Target, an HPt domain-containing protein from Saprospira: MTALHLQLDRLKQLVGQEDKQWRPFLIDFAQELQQMQMALKNAKINKNWSKIGQLLHQLKSNLHLFGCLEAYQMAQDLEAFTQLKSPKMSLFIESFQDFLSLLKSIELEAENWPK

Starting design, a 70-residue minibinder and the first template: MSLEDLTEEELEEKLRSKRKEFLSKVPSIYDEARRDFPDEDPIEAALRYFEEYLKELERLIDAYHKAKER

Backbone model:
């Protein structure tokens, strides 16, 4: 079965090719994705643009490491939006919700990664 | 201190701690790599910055599996 969002080649190059070397990182990444979804939702509710940008910046690098390139690009675009002088939630929210849905899909793919 | 003196539980906790530390450092390492080596794959640049962490990770993984075999 071909993976939809994850590509682990970079991770394996960095931490090792054996299951015992990389799989614990994938499990930790799934936990990070779950925590980040909650943190991003809370920051959006509080309209805290600085916090949203900070969380996106932190998350996008790990998305790249785990080969989630579509999500990586979305995180970059959303982060740039948070850095505008007067960002408007009405122009942001649809892409932000799409991004959260993508993060959930990636979390589930990581949690169900074949043994 | 020798890793051989640690229990399986102590080694598991050290591994978990080291992995969390590694993942927490990825954003700053990518920022440095993009700034200092903008034309390179960030992973290649990151290998130079992560060397210390990766060496310790390998030692911990080896010790943990040896402890499990005991």
């Amino acid at each position: 079965m071909t993976a939809l969002h994850l590509q682990l080649d970079r991770l394996k190059q960095l931490v090792g090719q054996e299951d015992k070397q990389w799989r614990p990182f994938l499990i930790d990444f799934a936990q990070e994705l779950q925590q980040m979804q909650m943190a991003l939702k809370n920051a959006k509710i509080n309209k805290n643009w600085s916090k949203i940008g900070q969380l996106l910046h932190q998350l996008k690098s790990n998305l790249h490491l785990f080969g989630c390139l579509e999500a990586y690009q979305m995180a970059q675009d959303l982060e740039a939006f948070t850095q505008l002088k007067s960002p408007k939630m009405s122009l942001f929210i649809e892409s932000f919700q799409d991004f959260l849905s993508l993060l959930k899909s990636i979390e589930l793919e990581a949690e169900n990664w074949p043994k | 201190m020798s890793l051989e003196d640690l229990t399986e539980e102590e080694l598991e906790e050290k591994l978990r701690s080291k992995r969390k530390e590694f993942l927490s450092k990825v954003p700053s390492i990518y920022d440095e790599a993009r700034r200092d080596f903008p034309d390179e794959d960030p992973i290649e640049a990151a290998l130079r910055y992560f060397e210390e962490y990766l060496k310790e990770l390998e030692r911990l993984i080896d010790a943990y599996h040896k402890a499990k075999e005991r």

The structures and outcomes below are all computed: a structure prediction model's interface score, not an assay, decides whether a variant counts as better or worse.

## Trial 1: L23→Y and P27→L

This variant makes two swaps in the binder's helix 1, L23→Y and P27→L, and the pair is expected to hurt binding badly. In the template, L23 rests against the target's F25, D28 and F66, and its backbone hydrogen-bonds to N62. P27 sits one turn further along, against the target's Q58 and S61. With both changed, the model no longer places either residue reliably. Tyrosine is larger than leucine and carries a polar hydroxyl, so it may not fit the space L23 fills, but the pair cannot show which swap does the damage. The template stays as it was.

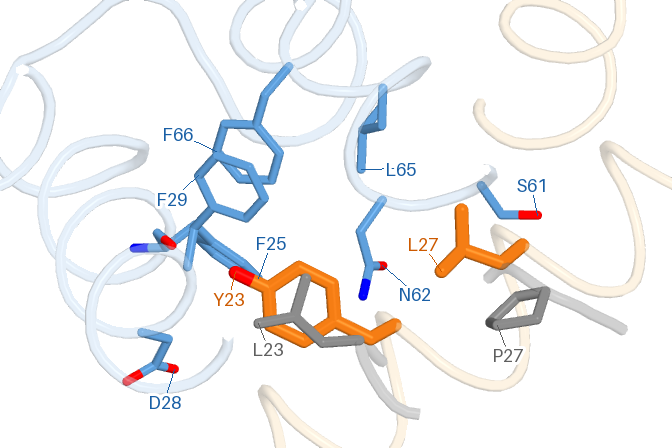
The L23→Y and P27→L swaps beside target residues F25, D28, S61, N62 and F66, with the old side chains in gray, the new ones in orange and the target in blue. Here and below, any dashes link polar atoms that lie close in one sampled model; the description keeps to bonds found in a majority of the models.

## Trial 2: Y30→T and R34→Q

Here two polar contacts near the end of helix 1 are altered together, Y30→T and R34→Q. Predicted binding is essentially unchanged. Y30 starts out against the target's S61 and H64, with a hydrogen bond to H64, while R34 hydrogen-bonds to Y72. T30 keeps only a marginal contact with S61, and Q34 has no lasting contact with the target. Elsewhere, the binder's D41 picks up a hydrogen bond to H64, I43 reaches H64, and E44 trades its hydrogen bond to Q13 for a salt bridge with R10. These new contacts may offset the lost ones. With no gain, the template is kept.

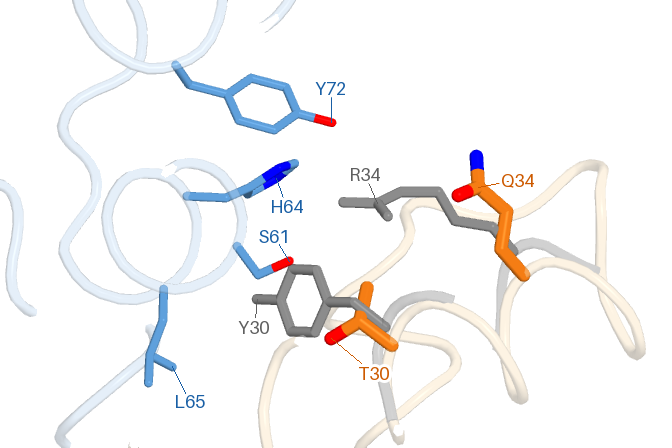
The Y30→T and R34→Q swaps near target residues S61, H64, L65 and Y72.

## Trial 3: R19→E and F22→N

R19→E and F22→N both fall in the first half of the interface on helix 1, and together they sharply reduce predicted affinity. The template's R19 lies against the target's P24 and F25 and forms a salt bridge with D28. F22 is buried against L14, V15 and F25. In the variant neither new side chain has a dependable modelled position. The chemistry is unfavorable on both counts: E19 would bring a negative charge towards the acidic D28, and N22 would offer a polar group to a greasy patch. The two effects cannot be separated, and the template carries on.

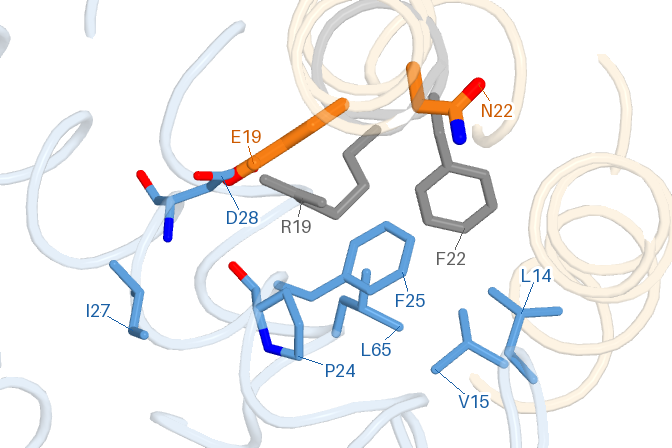
The R19→E and F22→N swaps, with the variant laid onto the earlier design's pose, near target residues L14, V15, P24, F25 and D28.

## Trial 4: R19→Q

This variant changes R19 alone, to glutamine, and the modelled interface deteriorates, though less than in the previous trial. Q19 still lies against the target's F25 but loses P24 and the salt bridge with D28. The binder's own K20 moves into contact with D28, and E44 loses its hydrogen bond to Q13. Glutamine is polar but uncharged, so it cannot replace the ionic pairing with D28, which probably accounts for at least part of the drop. The arginine remains in the template.

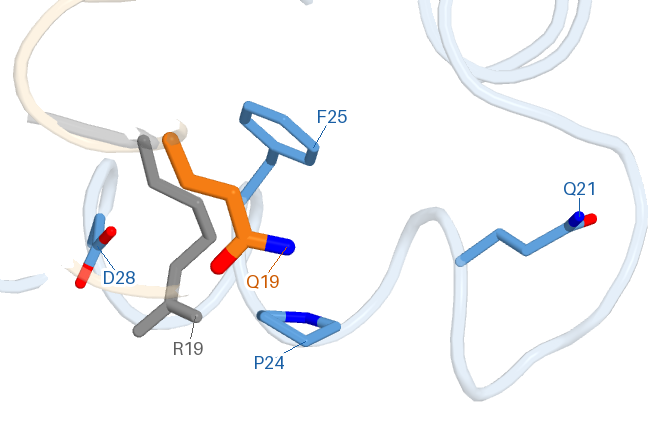
The R19→Q swap beside target residues Q21, P24, F25 and D28.

## Trial 5: D31→N

D31→N is a nearly size-neutral swap on helix 1 that removes a negative charge, and it is expected to reduce affinity. D31 hydrogen-bonds to the target's H57; N31 only grazes that histidine. The binder's R34 also loses its hydrogen bond to Y72. Since asparagine is about the same size as aspartate, the missing charge is the likelier reason for the weaker contact with H57. The template keeps D31.

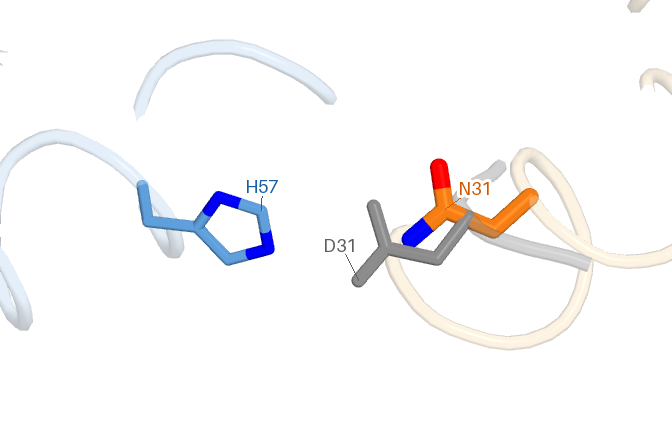
The D31→N swap facing target residue H57.

## Trial 6: R19→Y and F22→W

Positions 19 and 22 change together again, this time to large aromatics: R19→Y and F22→W. The predicted loss is large. R19's salt bridge with the target's D28 has no equivalent in tyrosine, and F22's place among L14, V15 and F25 now has to take a bulkier ring. The model gives neither new side chain a trustworthy position. Tryptophan is hydrophobic like phenylalanine, so if it contributes to the loss, size is the probable cause, although Y19 could equally be responsible. The template is not replaced.

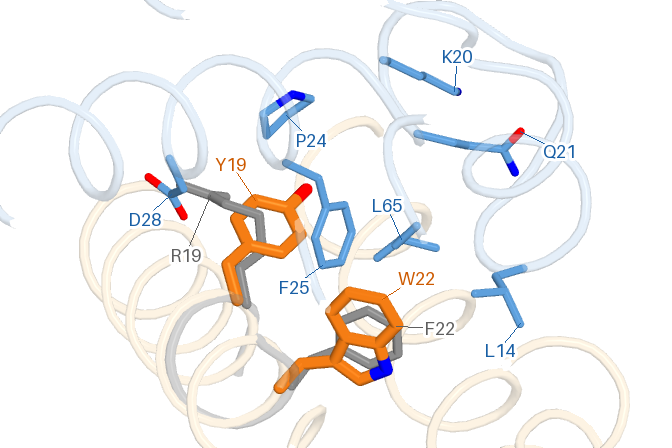
The R19→Y and F22→W swaps near target residues L14, K20, P24, F25 and D28.

## Trial 7: Y30→K and E44→D

One swap on each helix, Y30→K on helix 1 and E44→D on helix 2, gives a variant with reduced predicted binding. The template's Y30 touches the target's S61 and H64 and hydrogen-bonds to H64, while E44 hydrogen-bonds to Q13. Neither replacement is modelled with confidence. Lysine lacks tyrosine's aromatic ring, and aspartate is shorter than glutamate, so either could weaken its contact. The trial does not say which matters more, and both original residues stay.

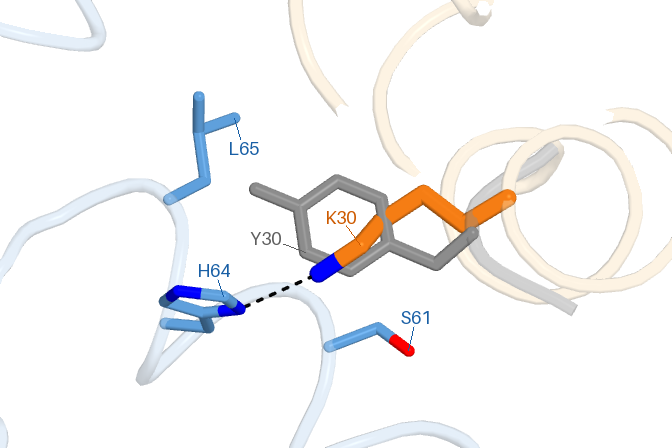
The Y30→K swap near target residues S61, H64 and L65.

## Trial 8: L23→Y and D41→S

L23→Y appears once more, now paired with D41→S in the loop between the helices. Predicted affinity falls steeply. L23 contacts the target's F25, D28 and F66 and makes its backbone hydrogen bond to N62; D41 forms a salt bridge with R10. The model is unsure where both new residues go. Serine has no charge to pair with R10, but L23→Y is the swap shared with the first trial, which also saw a large loss. That makes tyrosine at 23 a suspect, not a proven cause. The template is retained.

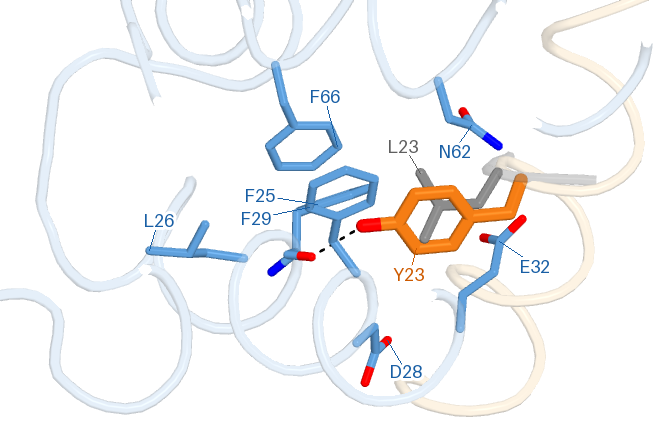
The L23→Y swap near target residues F25, D28, N62 and F66.

## Trial 9: L57→Y and I61→V

Two swaps towards the end of helix 2, L57→Y and I61→V, improve predicted binding, and this variant becomes the new template. L57 rests on the target's F25, and Y57 does the same. I61 only brushes K20 and Q21, and V61 has no steady contact at all. Two other contacts disappear: L23 with F25, and L54 with V15. The contact list therefore gets shorter while the prediction gets better. An aromatic ring suits the aromatic F25, which may help, but the contacts alone do not explain the gain or divide it between the swaps.

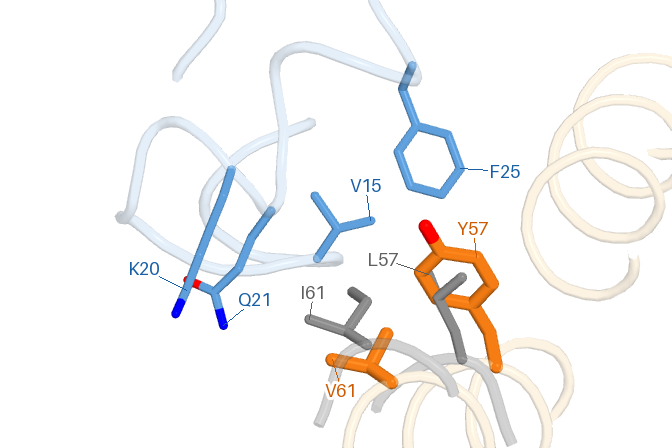
The L57→Y and I61→V swaps near target residues V15, K20, Q21 and F25.

## Trial 10: E58→N

E58→N, next to the new Y57 on helix 2, is expected to enhance affinity, and the variant takes over as the template. E58 has no lasting contact with the target, whereas N58 hydrogen-bonds to Q21. Around it, L23 regains F25 but gives up D28, P42 reaches H64, and A46 reaches L14. Asparagine is shorter than glutamate and uncharged, a reasonable match for the neutral, polar Q21. As the only swap made, E58→N can be credited with the predicted improvement.

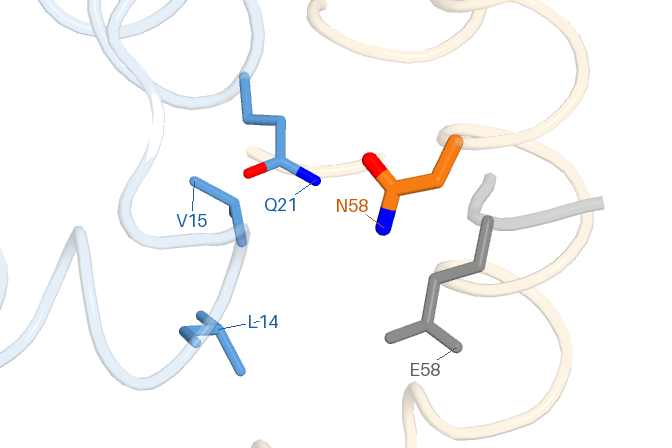
The E58→N swap near target residues L14, V15 and Q21.

## Trial 11: R34→E

At R34, on helix 1, arginine gives way to glutamate, reversing the charge. The modelled interface deteriorates. R34's hydrogen bond to the target's Y72 is lost, and E34 finds no steady partner. L23 recovers D28, but two contacts on helix 2 vanish: N58's hydrogen bond to Q21 and D62's salt bridge with K20. Losing the arginine's link to Y72 probably contributes, though it is not clear why such distant contacts go too. R34 stays in the template.

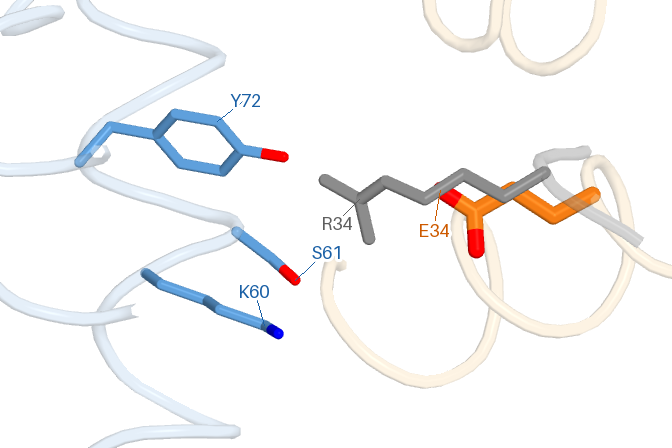
The R34→E swap near target residues K60, S61 and Y72.

## Trial 12: P42→V and L47→G

P42→V and L47→G both trim the first half of helix 2, and together they improve predicted binding. The variant is the new template. P42 lies against the target's H64, which V42 hardly meets; L47 sits on Q13 and L14, while G47 keeps only a faint contact with L14. D41 also loses its salt bridge with R10, and both I43 and A46 lose L14. In return, L23 regains D28, Y30 hydrogen-bonds to the backbone of L65, and F50 settles against L14. Removing the leucine side chain may make room for F50, but the prediction cannot assign the gain to either swap.

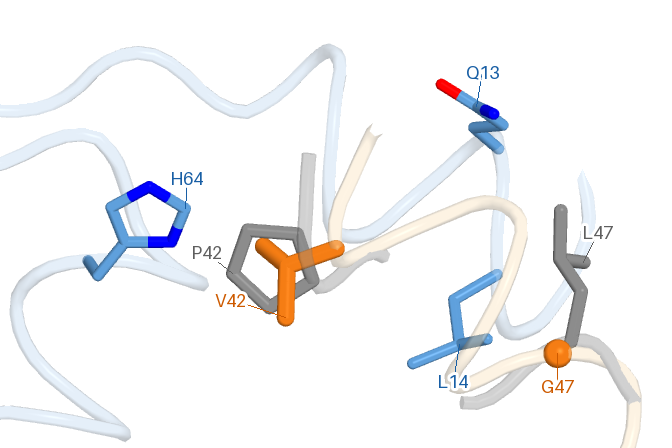
The P42→V and L47→G swaps near target residues Q13, L14 and H64.

## Trial 13: Y30→R and V42→L

Y30→R on helix 1 is combined with V42→L on helix 2, and the predicted damage is large. Y30 touches the target's S61 and H64 and hydrogen-bonds to H64 and to the backbone of L65. R30 keeps S61 but turns to Y72, forming a hydrogen bond there, while R34 loses its own bond to Y72. V42's slight contact with H64 disappears in L42, and V26 no longer meets N62. The likeliest reading is that R30 takes over R34's partner and abandons Y30's. The template does not change.

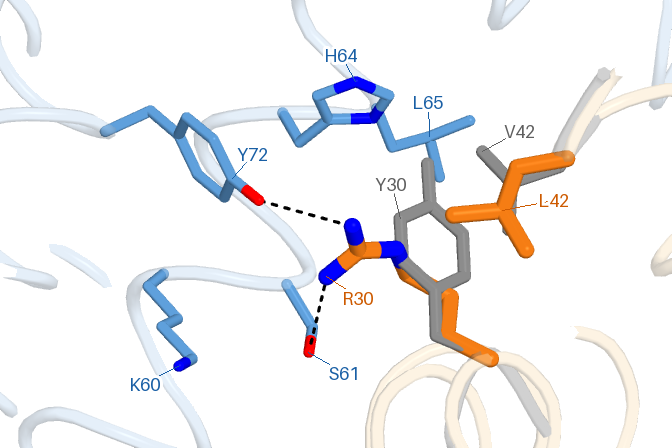
The Y30→R and V42→L swaps near target residues S61, H64, L65 and Y72.

## Trial 14: F22→P and F50→W

F22→P and F50→W alter a phenylalanine on each helix, and the pair is expected to hurt binding severely. F22 fills the space between the target's L14, V15 and F25, and F50 also leans on L14. Neither replacement has a reliable modelled position. Proline usually disrupts the middle of a helix and lacks an aromatic ring, so it is a plausible culprit, but the larger W50 cannot be cleared. Both phenylalanines remain.

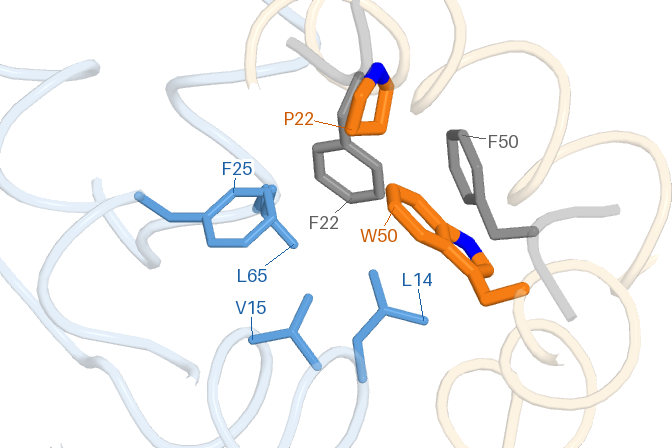
The F22→P and F50→W swaps near target residues L14, V15, F25 and L65.

## Trial 15: S24→R

S24→R puts a long, positively charged side chain on helix 1, and the prediction hardly moves. Neither S24 nor R24 holds a steady contact with the target; the only recorded difference is that V26 gains L65. A side chain without a partner has little to win or lose, which fits the flat result. The serine stays.

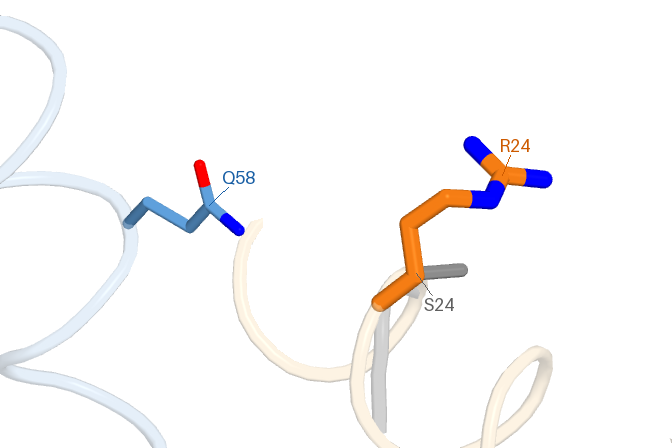
The S24→R swap near target residue Q58.

## Trial 16: Y53→L

Y53→L, on helix 2, sharply reduces predicted affinity. The size of the drop is surprising, because Y53 only skims the target's F25 and L53 merely loses that touch. Other losses lie further away: V26 with N62, Y30's hydrogen bond to the backbone of L65, and I43 with R10. Leucine lacks tyrosine's aromatic ring and hydroxyl, and one of these may help hold the binder in shape, but the contacts do not settle the matter. Y53 is kept.

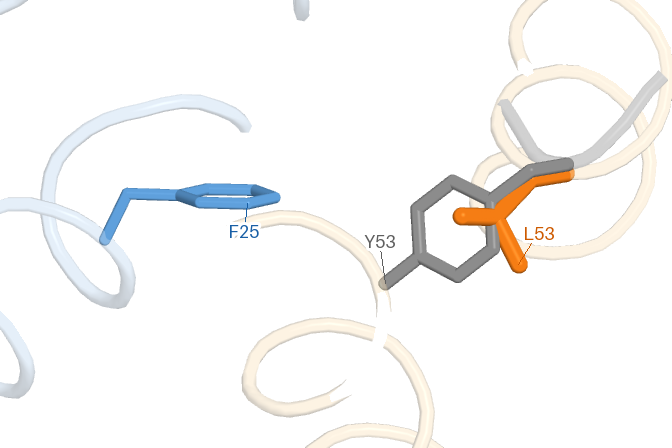
The Y53→L swap near target residue F25.

## Trial 17: I43→R and E44→M

Neighbors at the start of helix 2 change together, I43→R and E44→M, and the modelled interface is far worse. I43 lies against the target's R10 and Q13, and E44 hydrogen-bonds to Q13. R43 now touches R10 and H64, while M44 rests on R10 without the hydrogen bond. F22 also shifts, gaining L65 but losing L14 and V15. Setting R43 beside R10 crowds two positive charges together, a likely source of strain, though E44→M may add to it. The template is unchanged.

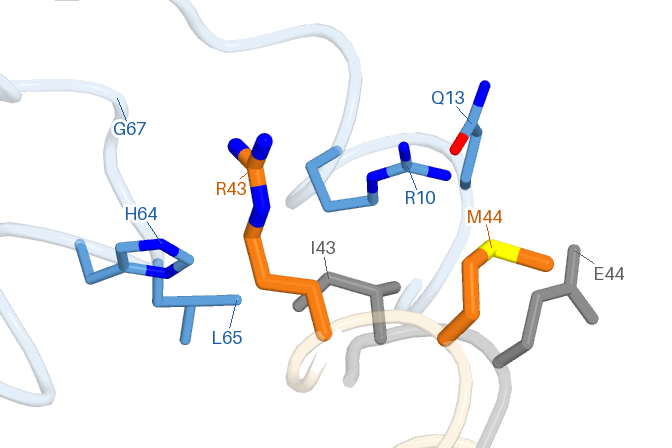
The I43→R and E44→M swaps near target residues R10, Q13, H64 and L65.

## Trial 18: V26→T and P27→L

V26→T and P27→L are adjacent swaps on helix 1, and they are predicted to weaken binding greatly, even though they add hydrogen bonds. V26 sits against the target's S61 and N62; T26 hydrogen-bonds to both and still touches N62. P27 lies on Q58 and S61, whereas L27 meets H57 and S61, with a backbone hydrogen bond to S61. Meanwhile D31 loses H57 and R34 loses Y72. Those two lost bonds may outweigh the new ones. The template stands.

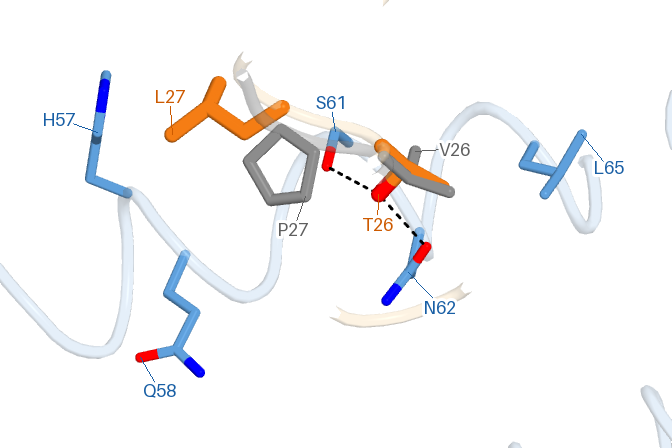
The V26→T and P27→L swaps near target residues H57, Q58, S61 and N62.

## The final design

The best design is the template from trial 12, which carries L57→Y, I61→V, E58→N, P42→V and L47→G. Its predicted binding is a large improvement over the starting design.

Final design: MSLEDLTEEELEEKLRSKRKEFLSKVPSIYDEARRDFPDEDVIEAAGRYFEEYLKEYNRLVDAYHKAKER

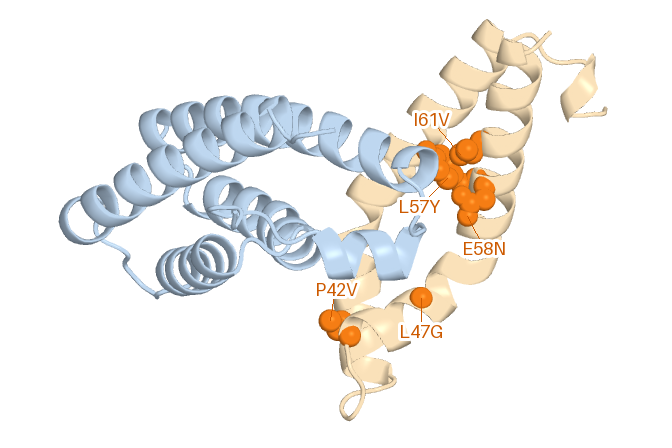
The whole final complex, with the target in pale blue, the binder in pale orange and the side chains that differ from the start shown as orange spheres.

## What this target wants from a binder

The predictions favor a helix 1 that keeps its original contact residues. Position 19 calls for a positive charge facing the target's D28: glutamine alone is worse, and the pairs containing glutamate or tyrosine are much worse. Position 22 appears to need phenylalanine against L14, V15 and F25, since asparagine, tryptophan and proline all appear in poor variants, though always beside a second swap. Leucine at 23 and proline at 27 look worth keeping on similar, equally shared evidence.

Further along, D31 should keep its negative charge for H57. R34 suits Y72, and glutamate there is predicted to hurt. Tyrosine at 30 serves S61 and H64 well; the pairs that put lysine or arginine there lose ground, yet threonine together with R34→Q costs nothing in the starting design. These polar contacts are therefore useful but not all indispensable.

Helix 2 has more room for change. Asparagine at 58, which can pair with Q21, is the clearest single gain. Tyrosine at 57 against F25, valine at 42 and 61, and glycine at 47 all belong to improved pairs, so their separate worth is unknown. Tyrosine at 53 should stay, even though its contacts do not show why. Near R10, it seems wise to avoid adding positive charge at 43 and to keep glutamate at 44 for Q13.

The broader lesson is that the number of contacts is a poor guide by itself. Two improved variants lose several contacts, and one much poorer variant gains hydrogen bonds. The predictions favor matching charge, size and polarity at each position while leaving the rest of the interface undisturbed.